Nanobody changes against a mycobacterial immunity protein

The target was an Immunity protein 63 domain-containing protein from Mycobacteriaceae, possibly just one domain of it. Its site combined hydrophobic helical patches with loops bearing acidic side chains and exposed backbone.

Target sequence: MGPVLSQHGFAPDGATGDIEFGDLPAWSVFYRREDCKLQVCWSAREGGIDFLLASVDAPNEFGLLNKSKKWQFLLLLSDFDDGLSTPALDAAADVWWQWRRALFEAHFPAAHAALLAHE

Starting nanobody: QVQLVESGGGLVQAGGSLRLSCAASGSSFIIDKMGWYRQAPGKQREVVATSTANGFINYADSVKGRFTISRDNDKNTVDLQMNNLKPEDTADYYCRAIYLTRGSILYRYWGQGTQVTVSS

Here is the predicted structure of the unmutated complex.
Amino acid sequence: MGPVLSQHGFAPDGATGDIEFGDLPAWSVFYRREDCKLQVCWSAREGGIDFLLASVDAPNEFGLLNKSKKWQFLLLLSDFDDGLSTPALDAAADVWWQWRRALFEAHFPAAHAALLAHE
Amino acid sequence: QVQLVESGGGLVQAGGSLRLSCAASGSSFIIDKMGWYRQAPGKQREVVATSTANGFINYADSVKGRFTISRDNDKNTVDLQMNNLKPEDTADYYCRAIYLTRGSILYRYWGQGTQVTVSS
Repeated sequence: MGPVLSQHGFAPDGATGDIEFGDLPAWSVFYRREDCKLQVCWSAREGGIDFLLASVDAPNEFGLLNKSKKWQFLLLLSDFDDGLSTPALDAAADVWWQWRRALFEAHFPAAHAALLAHE
Repeated sequence: QVQLVESGGGLVQAGGSLRLSCAASGSSFIIDKMGWYRQAPGKQREVVATSTANGFINYADSVKGRFTISRDNDKNTVDLQMNNLKPEDTADYYCRAIYLTRGSILYRYWGQGTQVTVSS
């Protein structure tokens, strides 16, 4: 994900480790550009990896708790059907990451525009 | 399994008002995003208004100040109050629901549509 995010102007902005969510481990990785922030988050409780966007003034906080209410799911900021096929459940990790990169590339332009229009 | 039931369409004179309603049935969970789209004859379907469960609301520029979206998360309903209607608002109006599971897995649902006709 790093090279894709760098191509869109994101630089690393920290990470959370050793968080618990429902008594199970969780993490977030944060990125920042001039006009918004991005978070990649995961929890063992829920499974799967999600992308969230926020305004630059948002605190770096675990996105599934979202205490500030400033973090929005990438896929809820976008309104279109991307035509991508979800990988098989038993697919290798690099297949899932390839799909996540494609998902981000497809949705980020519309999601970014929606985020900025709301603020 | 999620089914969207729309109501409230009809014929109205320009300057009038209508209220559209949509309920999502067959779900034991809160739907993440609900909204209204419309399609006039010969045109592409366009977004009218959307609302996420946490209150992120978006309107098309052509309806801002005239239409108000509201939702009830516990009932999984979304309403669209349409005021000061214009003939160019004439279209089939469709309810849409989006459920986002963790891991970026998205389920998309459409209603069957309800016709709104605004006469001059």

Structures and outcomes alike were computed predictions, not measurements from an assay. Numbering ran sequentially along each chain. Each step changed the parent, meaning the best nanobody so far.

The first step was N54L+L106V. Asn54 in CDR2 had hydrogen-bonded to target Gln72, and Leu106 in CDR3 had rested against target Leu75. The score was essentially unchanged, and the parent stayed. Leu54 only grazed target Asn66 and Val106 made no lasting contact, suggesting that neither original interaction was essential.

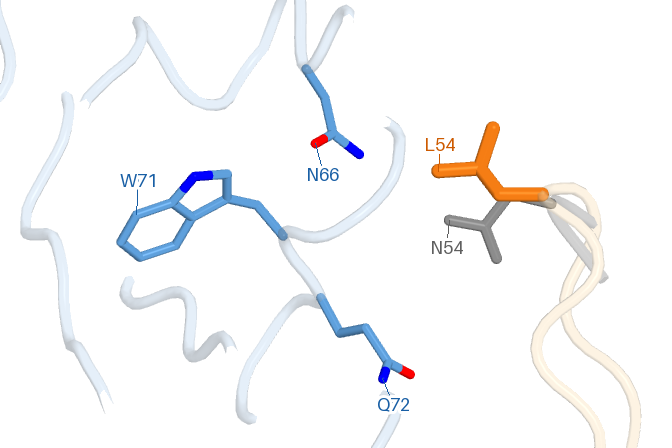
N54L is shown near target Asn66, Trp71 and Gln72, with the old side chain gray, the new one orange and the target blue. In every panel, a dashed line is a polar contact in that particular model; the text goes by what most predictions agree on, which may be fewer bonds.

Next came T52I+S104R+L106R. Thr52 in CDR2 had brushed target Leu76, Ser104 in CDR3 had hydrogen-bonded to target Ile49 and Asp50, and Leu106 had met target Leu75. The variant scored above the parent and replaced it. Ile52 packed against target Leu76, and Arg104 formed a salt bridge with target Asp50. Arg106 kept the contact with target Leu75 while hydrogen-bonding to the backbone of Leu75, Ser78 and Phe80. Any of these could have helped.

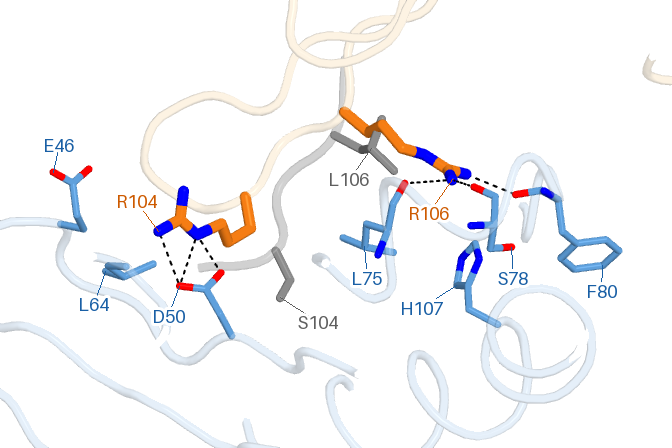
S104R and L106R are shown with target Asp50, Leu75, Ser78 and Phe80.

Step three was F56L+R106V. Phe56 in CDR2 had lain against target Gln72, Leu77, Leu115 and His118, while Arg106 had made those backbone bonds. The score held about level, leaving the parent in place. Leu56 reached only target Gln72 and His118, and Val106 only target Leu75. A new salt bridge from binder Arg104 to target Glu46 may have compensated.

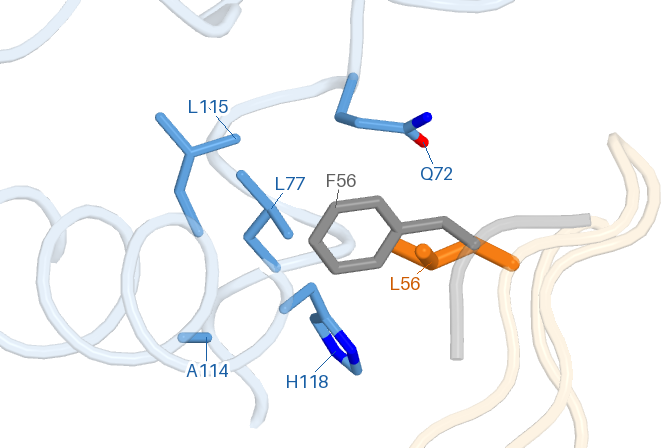
F56L is shown with target Gln72, Leu77, Leu115 and His118.

In I52T+I57T+R106L, the outgoing Ile52 had packed against target Leu76, Ile57 in CDR2 had skimmed target His118, and Arg106 had bonded to the target backbone. A large predicted loss followed. All three replacements made only glancing contacts, so giving up packing and hydrogen bonds together was the likely cost.

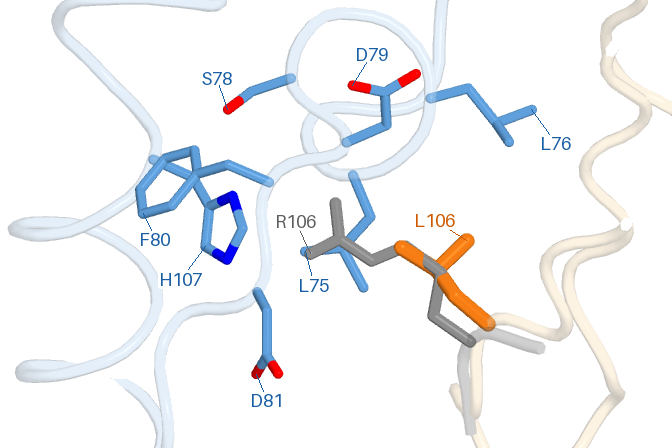
R106L is shown with target Leu75, Leu76, Ser78 and Phe80.

F56Y added a hydroxyl to the ring lying among target Gln72, Leu77, Leu115 and His118. It scored below the parent. Tyr56 hydrogen-bonded to the backbone of target Leu115 but no longer packed against that residue. The new bond perhaps did not repay placing a polar group in a partly hydrophobic patch.

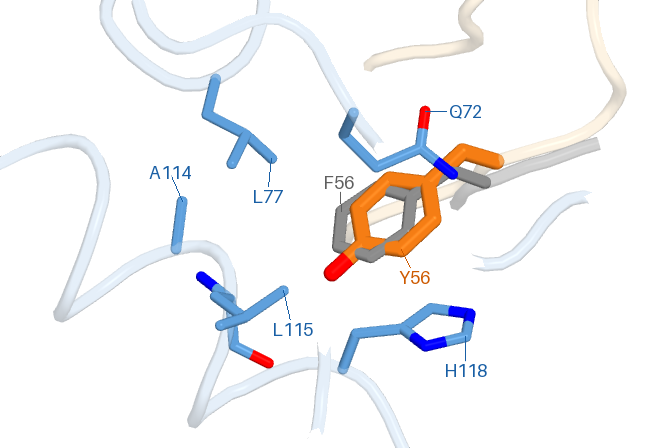
F56Y is shown with target Gln72, Leu77, Leu115 and His118.

Step six, D32Y+R108K, replaced Asp32 in CDR1, which touched target Leu76, and Arg108 in CDR3, which formed a salt bridge with target Asp81. The predicted loss was large. The complex could not be modelled with confidence, so neither change could be singled out.

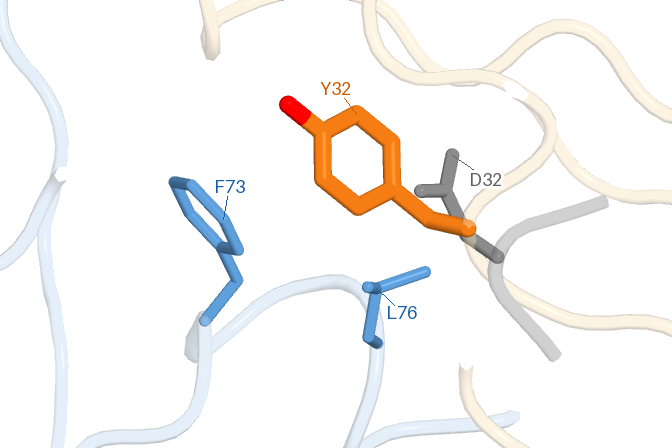
D32Y is shown with target Phe73 and Leu76.

Then came K33D+N58M. Lys33 in CDR1 had packed against target Leu76, bonded to its backbone and formed a salt bridge with target Asp79. Asn58 in CDR2 had bonded to the backbone of target Ala114. This variant scored far below the parent and had no reliable pose. An acid facing target Asp79 would be expected to repel it, though the methionine may also have hurt.

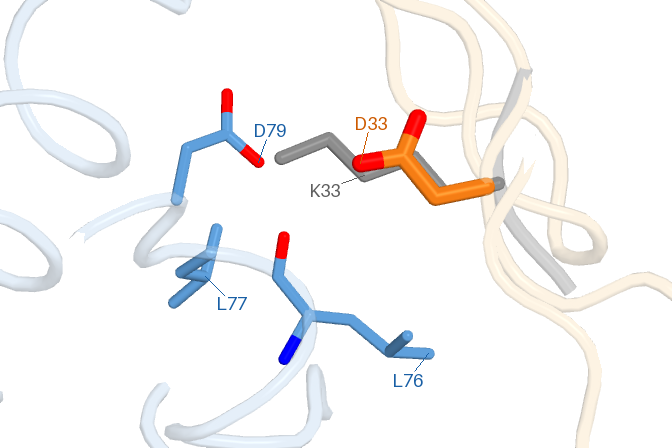
K33D, laid onto the earlier design's pose, is shown with target Leu76, Leu77 and Asp79.

I52Y+I98P+R108K changed Ile52, against target Leu76; Ile98 in CDR3, lightly touching target Leu76 and Asp79; and Arg108, paired with target Asp81. The result was a large predicted loss. The nanobody shifted, with Tyr52 against target His118, Pro98 against target Leu76 and Lys108 without a steady partner. A bulky ring or a backbone-constraining proline could have disturbed the fit.

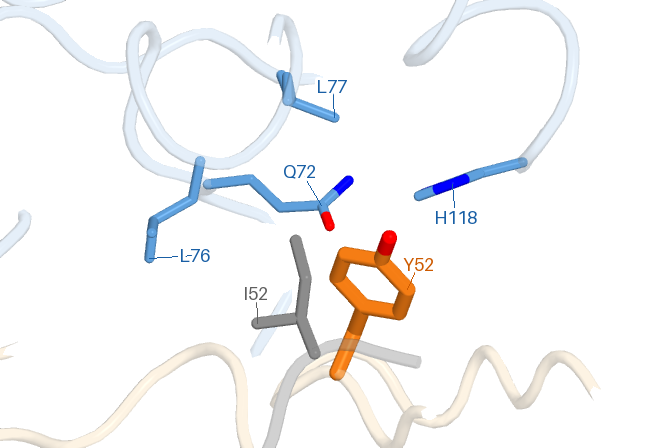
I52Y is shown with target Gln72, Leu76, Leu77 and His118.

Step nine was T50S+L100G. The binder's Thr50 in CDR2 had no lasting contact, whereas its Leu100 in CDR3 sat against target Phe73, Leu75 and Leu76. The score fell below the parent's. Neither new residue held the target, and binder Arg106 lost two backbone bonds. Stripping the leucine from its hydrophobic patch seemed the likelier cause.

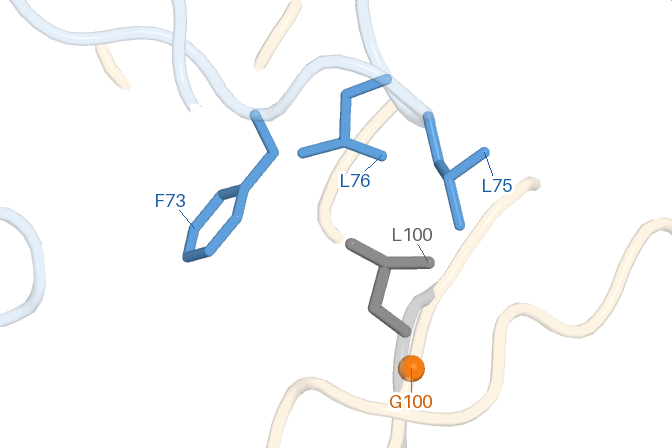
L100G is shown with target Phe73, Leu75 and Leu76.

L100W enlarged the side chain on that same patch of target Phe73, Leu75 and Leu76. It gave a predicted loss. Trp100 retained target Phe73 and Leu76 but missed Leu75, suggesting that leucine's shape mattered more than hydrophobic bulk.

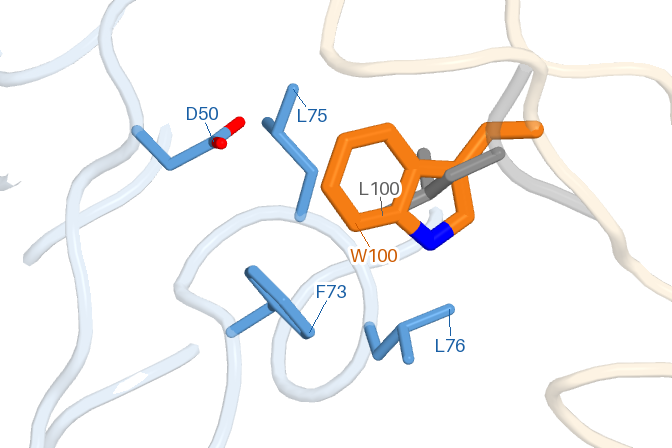
L100W is shown with target Phe73, Leu75 and Leu76.

F56W enlarged the ring touching target Gln72, Leu77, Leu115 and His118. It scored about even with the parent, which was retained. Trp56 kept all those partners, and binder Ile57 gained a backbone bond to target His118. The patch apparently had room for a larger ring without rewarding it.

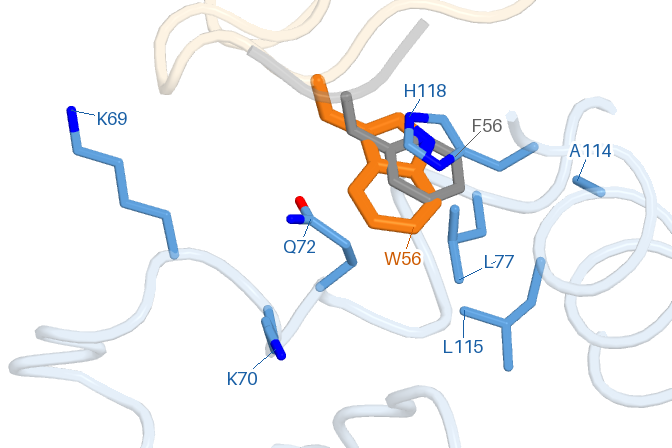
F56W is shown with target Gln72, Leu77, Leu115 and His118.

D32V changed only the aspartate beside target Leu76. On its own it produced a large predicted loss. No dependable pose emerged, although valine might seem a natural neighbor for leucine. The contacts did not explain this; the aspartate may have helped shape CDR1.

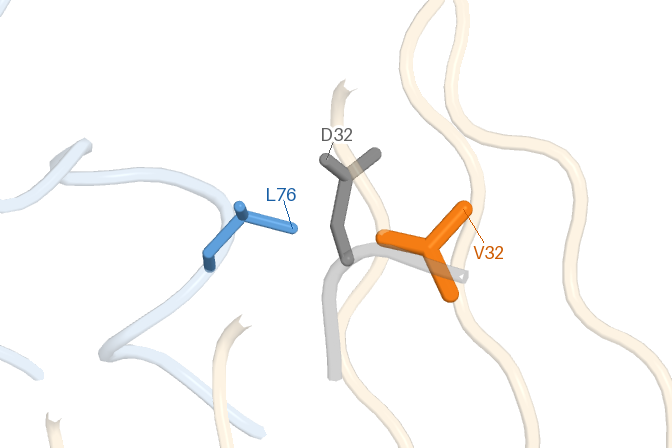
D32V is shown beside target Leu76.

Step thirteen was N58D+I98L+R104Y. Asn58 had bonded to the backbone of target Ala114, Ile98 had grazed target Leu76 and Asp79, and Arg104 had paired with target Asp50. The combination scored below the parent. Leu98 packed more closely, but Asp58 and Tyr104 made only faint contacts. The lost polar interactions probably outweighed the added packing.

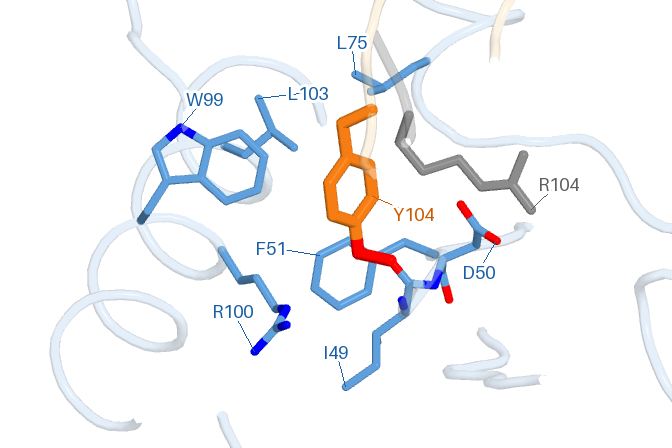
R104Y is shown with target Ile49, Asp50, Trp99 and Arg100.

D32F+F56L+R104Y replaced the binder's contacts with target Leu76, the patch around target Leu115, and target Asp50, respectively. It landed far below the parent, with no trustworthy pose. No change was isolated, but every variant that replaced Asp32 had ended this way.

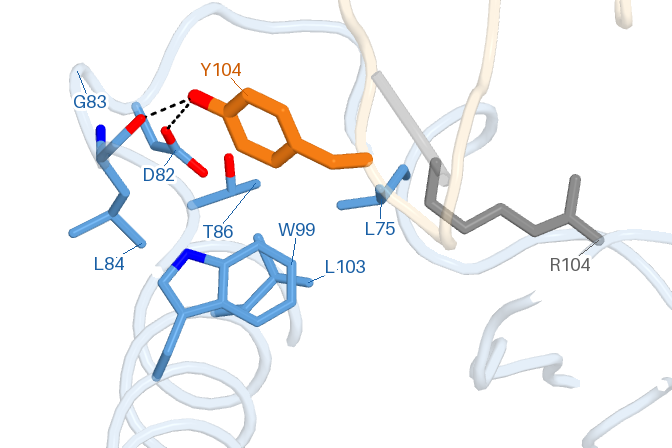
R104Y is shown with target Leu75, Asp82, Thr86 and Trp99.

I52T, made alone, put threonine back where isoleucine had packed against target Leu76. A predicted loss resulted. Thr52 only brushed target Gln72, and binder Lys64 lost a bond to the backbone of target Ala117. This supported a contribution from Ile52 in step two, probably through better hydrophobic contact.

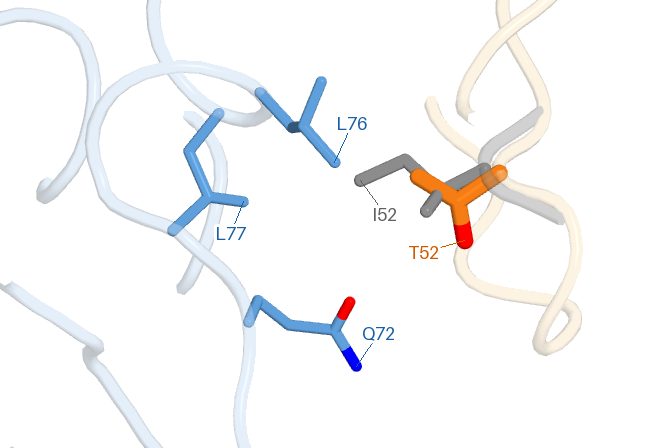
I52T is shown with target Gln72, Leu76 and Leu77.

F56E introduced an acid in place of the ring among target Gln72, Leu77, Leu115 and His118. It scored far below the parent, and its placement was uncertain. A charge was presumably costly beside those leucines, where nonpolar replacements had been tolerated.

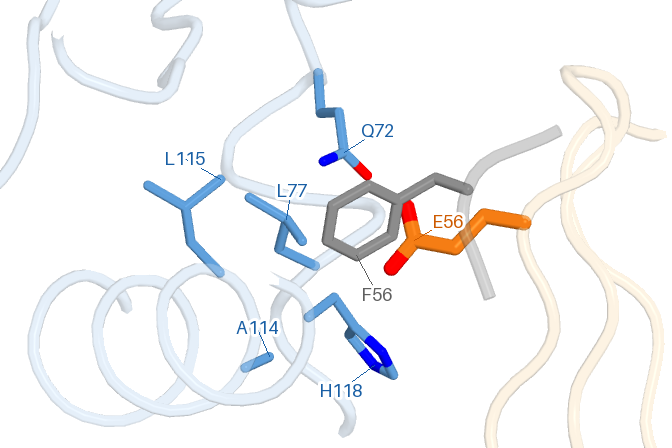
F56E is shown with target Gln72, Leu77, Leu115 and His118.

G103Y put a ring on a CDR3 glycine that had scarcely touched target Glu46. It brought a predicted gain and became the parent. Tyr103 packed against target Gly47 and Leu89, and its backbone hydrogen-bonded to that of target Glu46. Binder Arg104 also gained a salt bridge to target Glu46. The ring likely covered unused surface and steadied the loop.

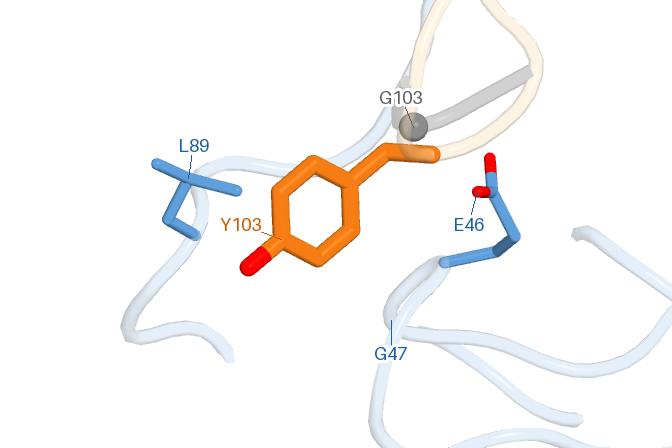
G103Y is shown with target Glu46, Gly47 and Leu89.

N54Y replaced the asparagine bonded to target Gln72. The score barely moved, and the parent was kept. Tyr54 found no stable partner, while nearby CDR2 residues picked up contacts. As in step one, the bond appeared dispensable.

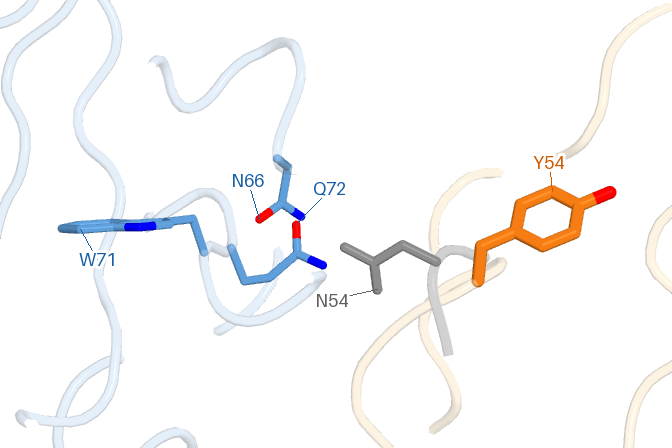
N54Y is shown with target Asn66, Trp71 and Gln72.

Step nineteen was I98T+R104S. Ile98 had lightly touched target Leu76 and Asp79, and Arg104 had packed against target Phe73 and formed salt bridges with target Glu46 and Asp50. The pair scored above the parent and was carried forward. Thr98 only grazed target Leu76, while Ser104 restored hydrogen bonds to target Asp50 and the Ile49 backbone. Binder Ile105 regained target Thr86. Serine may have seated the loop better, though the threonine could also have contributed.

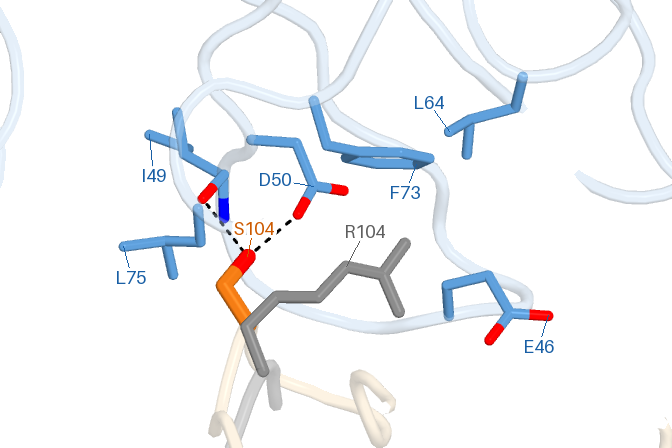
R104S is shown with target Glu46, Ile49, Asp50 and Phe73.

That design was the best overall. It carried T52I+I98T+G103Y+L106R, scored far above the start and had a confidently predicted interface.

Final nanobody: QVQLVESGGGLVQAGGSLRLSCAASGSSFIIDKMGWYRQAPGKQREVVATSIANGFINYADSVKGRFTISRDNDKNTVDLQMNNLKPEDTADYYCRATYLTRYSIRYRYWGQGTQVTVSS

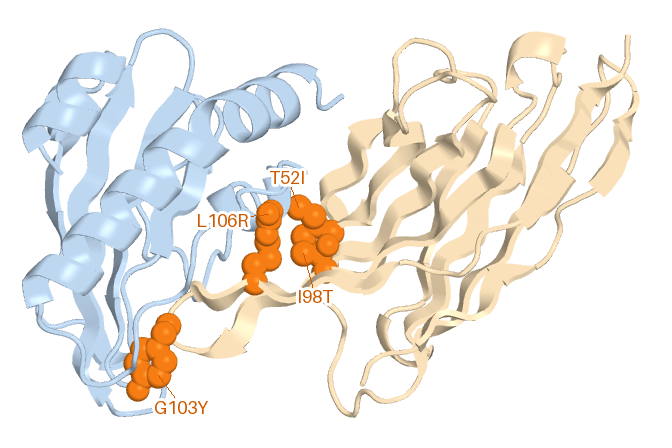
The final complex is shown with the target pale blue, the binder pale orange and side chains differing from the start as orange spheres.

The predictions favored well-fitted hydrophobic side chains on the binder: isoleucine at 52 against target Leu76, leucine at 100 across target Phe73, Leu75 and Leu76, and phenylalanine or tryptophan at 56 beside target Leu77 and Leu115. Tyrosine at binder position 103 extended the interface to target Gly47, Leu89 and Trp96.

Around this packing, the favored design placed binder Lys33 opposite target Asp79, binder Arg96 and Arg108 opposite target Asp81, and binder Arg106 and Asn58 against exposed target backbone. Its Ser104 hydrogen-bonded to target Asp50. These roles were less certain, since none was tested alone. Binder position 54 was permissive.

The predictions argued against replacing binder Asp32, putting glutamate or tyrosine at 56, returning 52 to threonine, or enlarging Leu100 to tryptophan. More tentatively, they disfavored an acid at 33 and glycine at 100.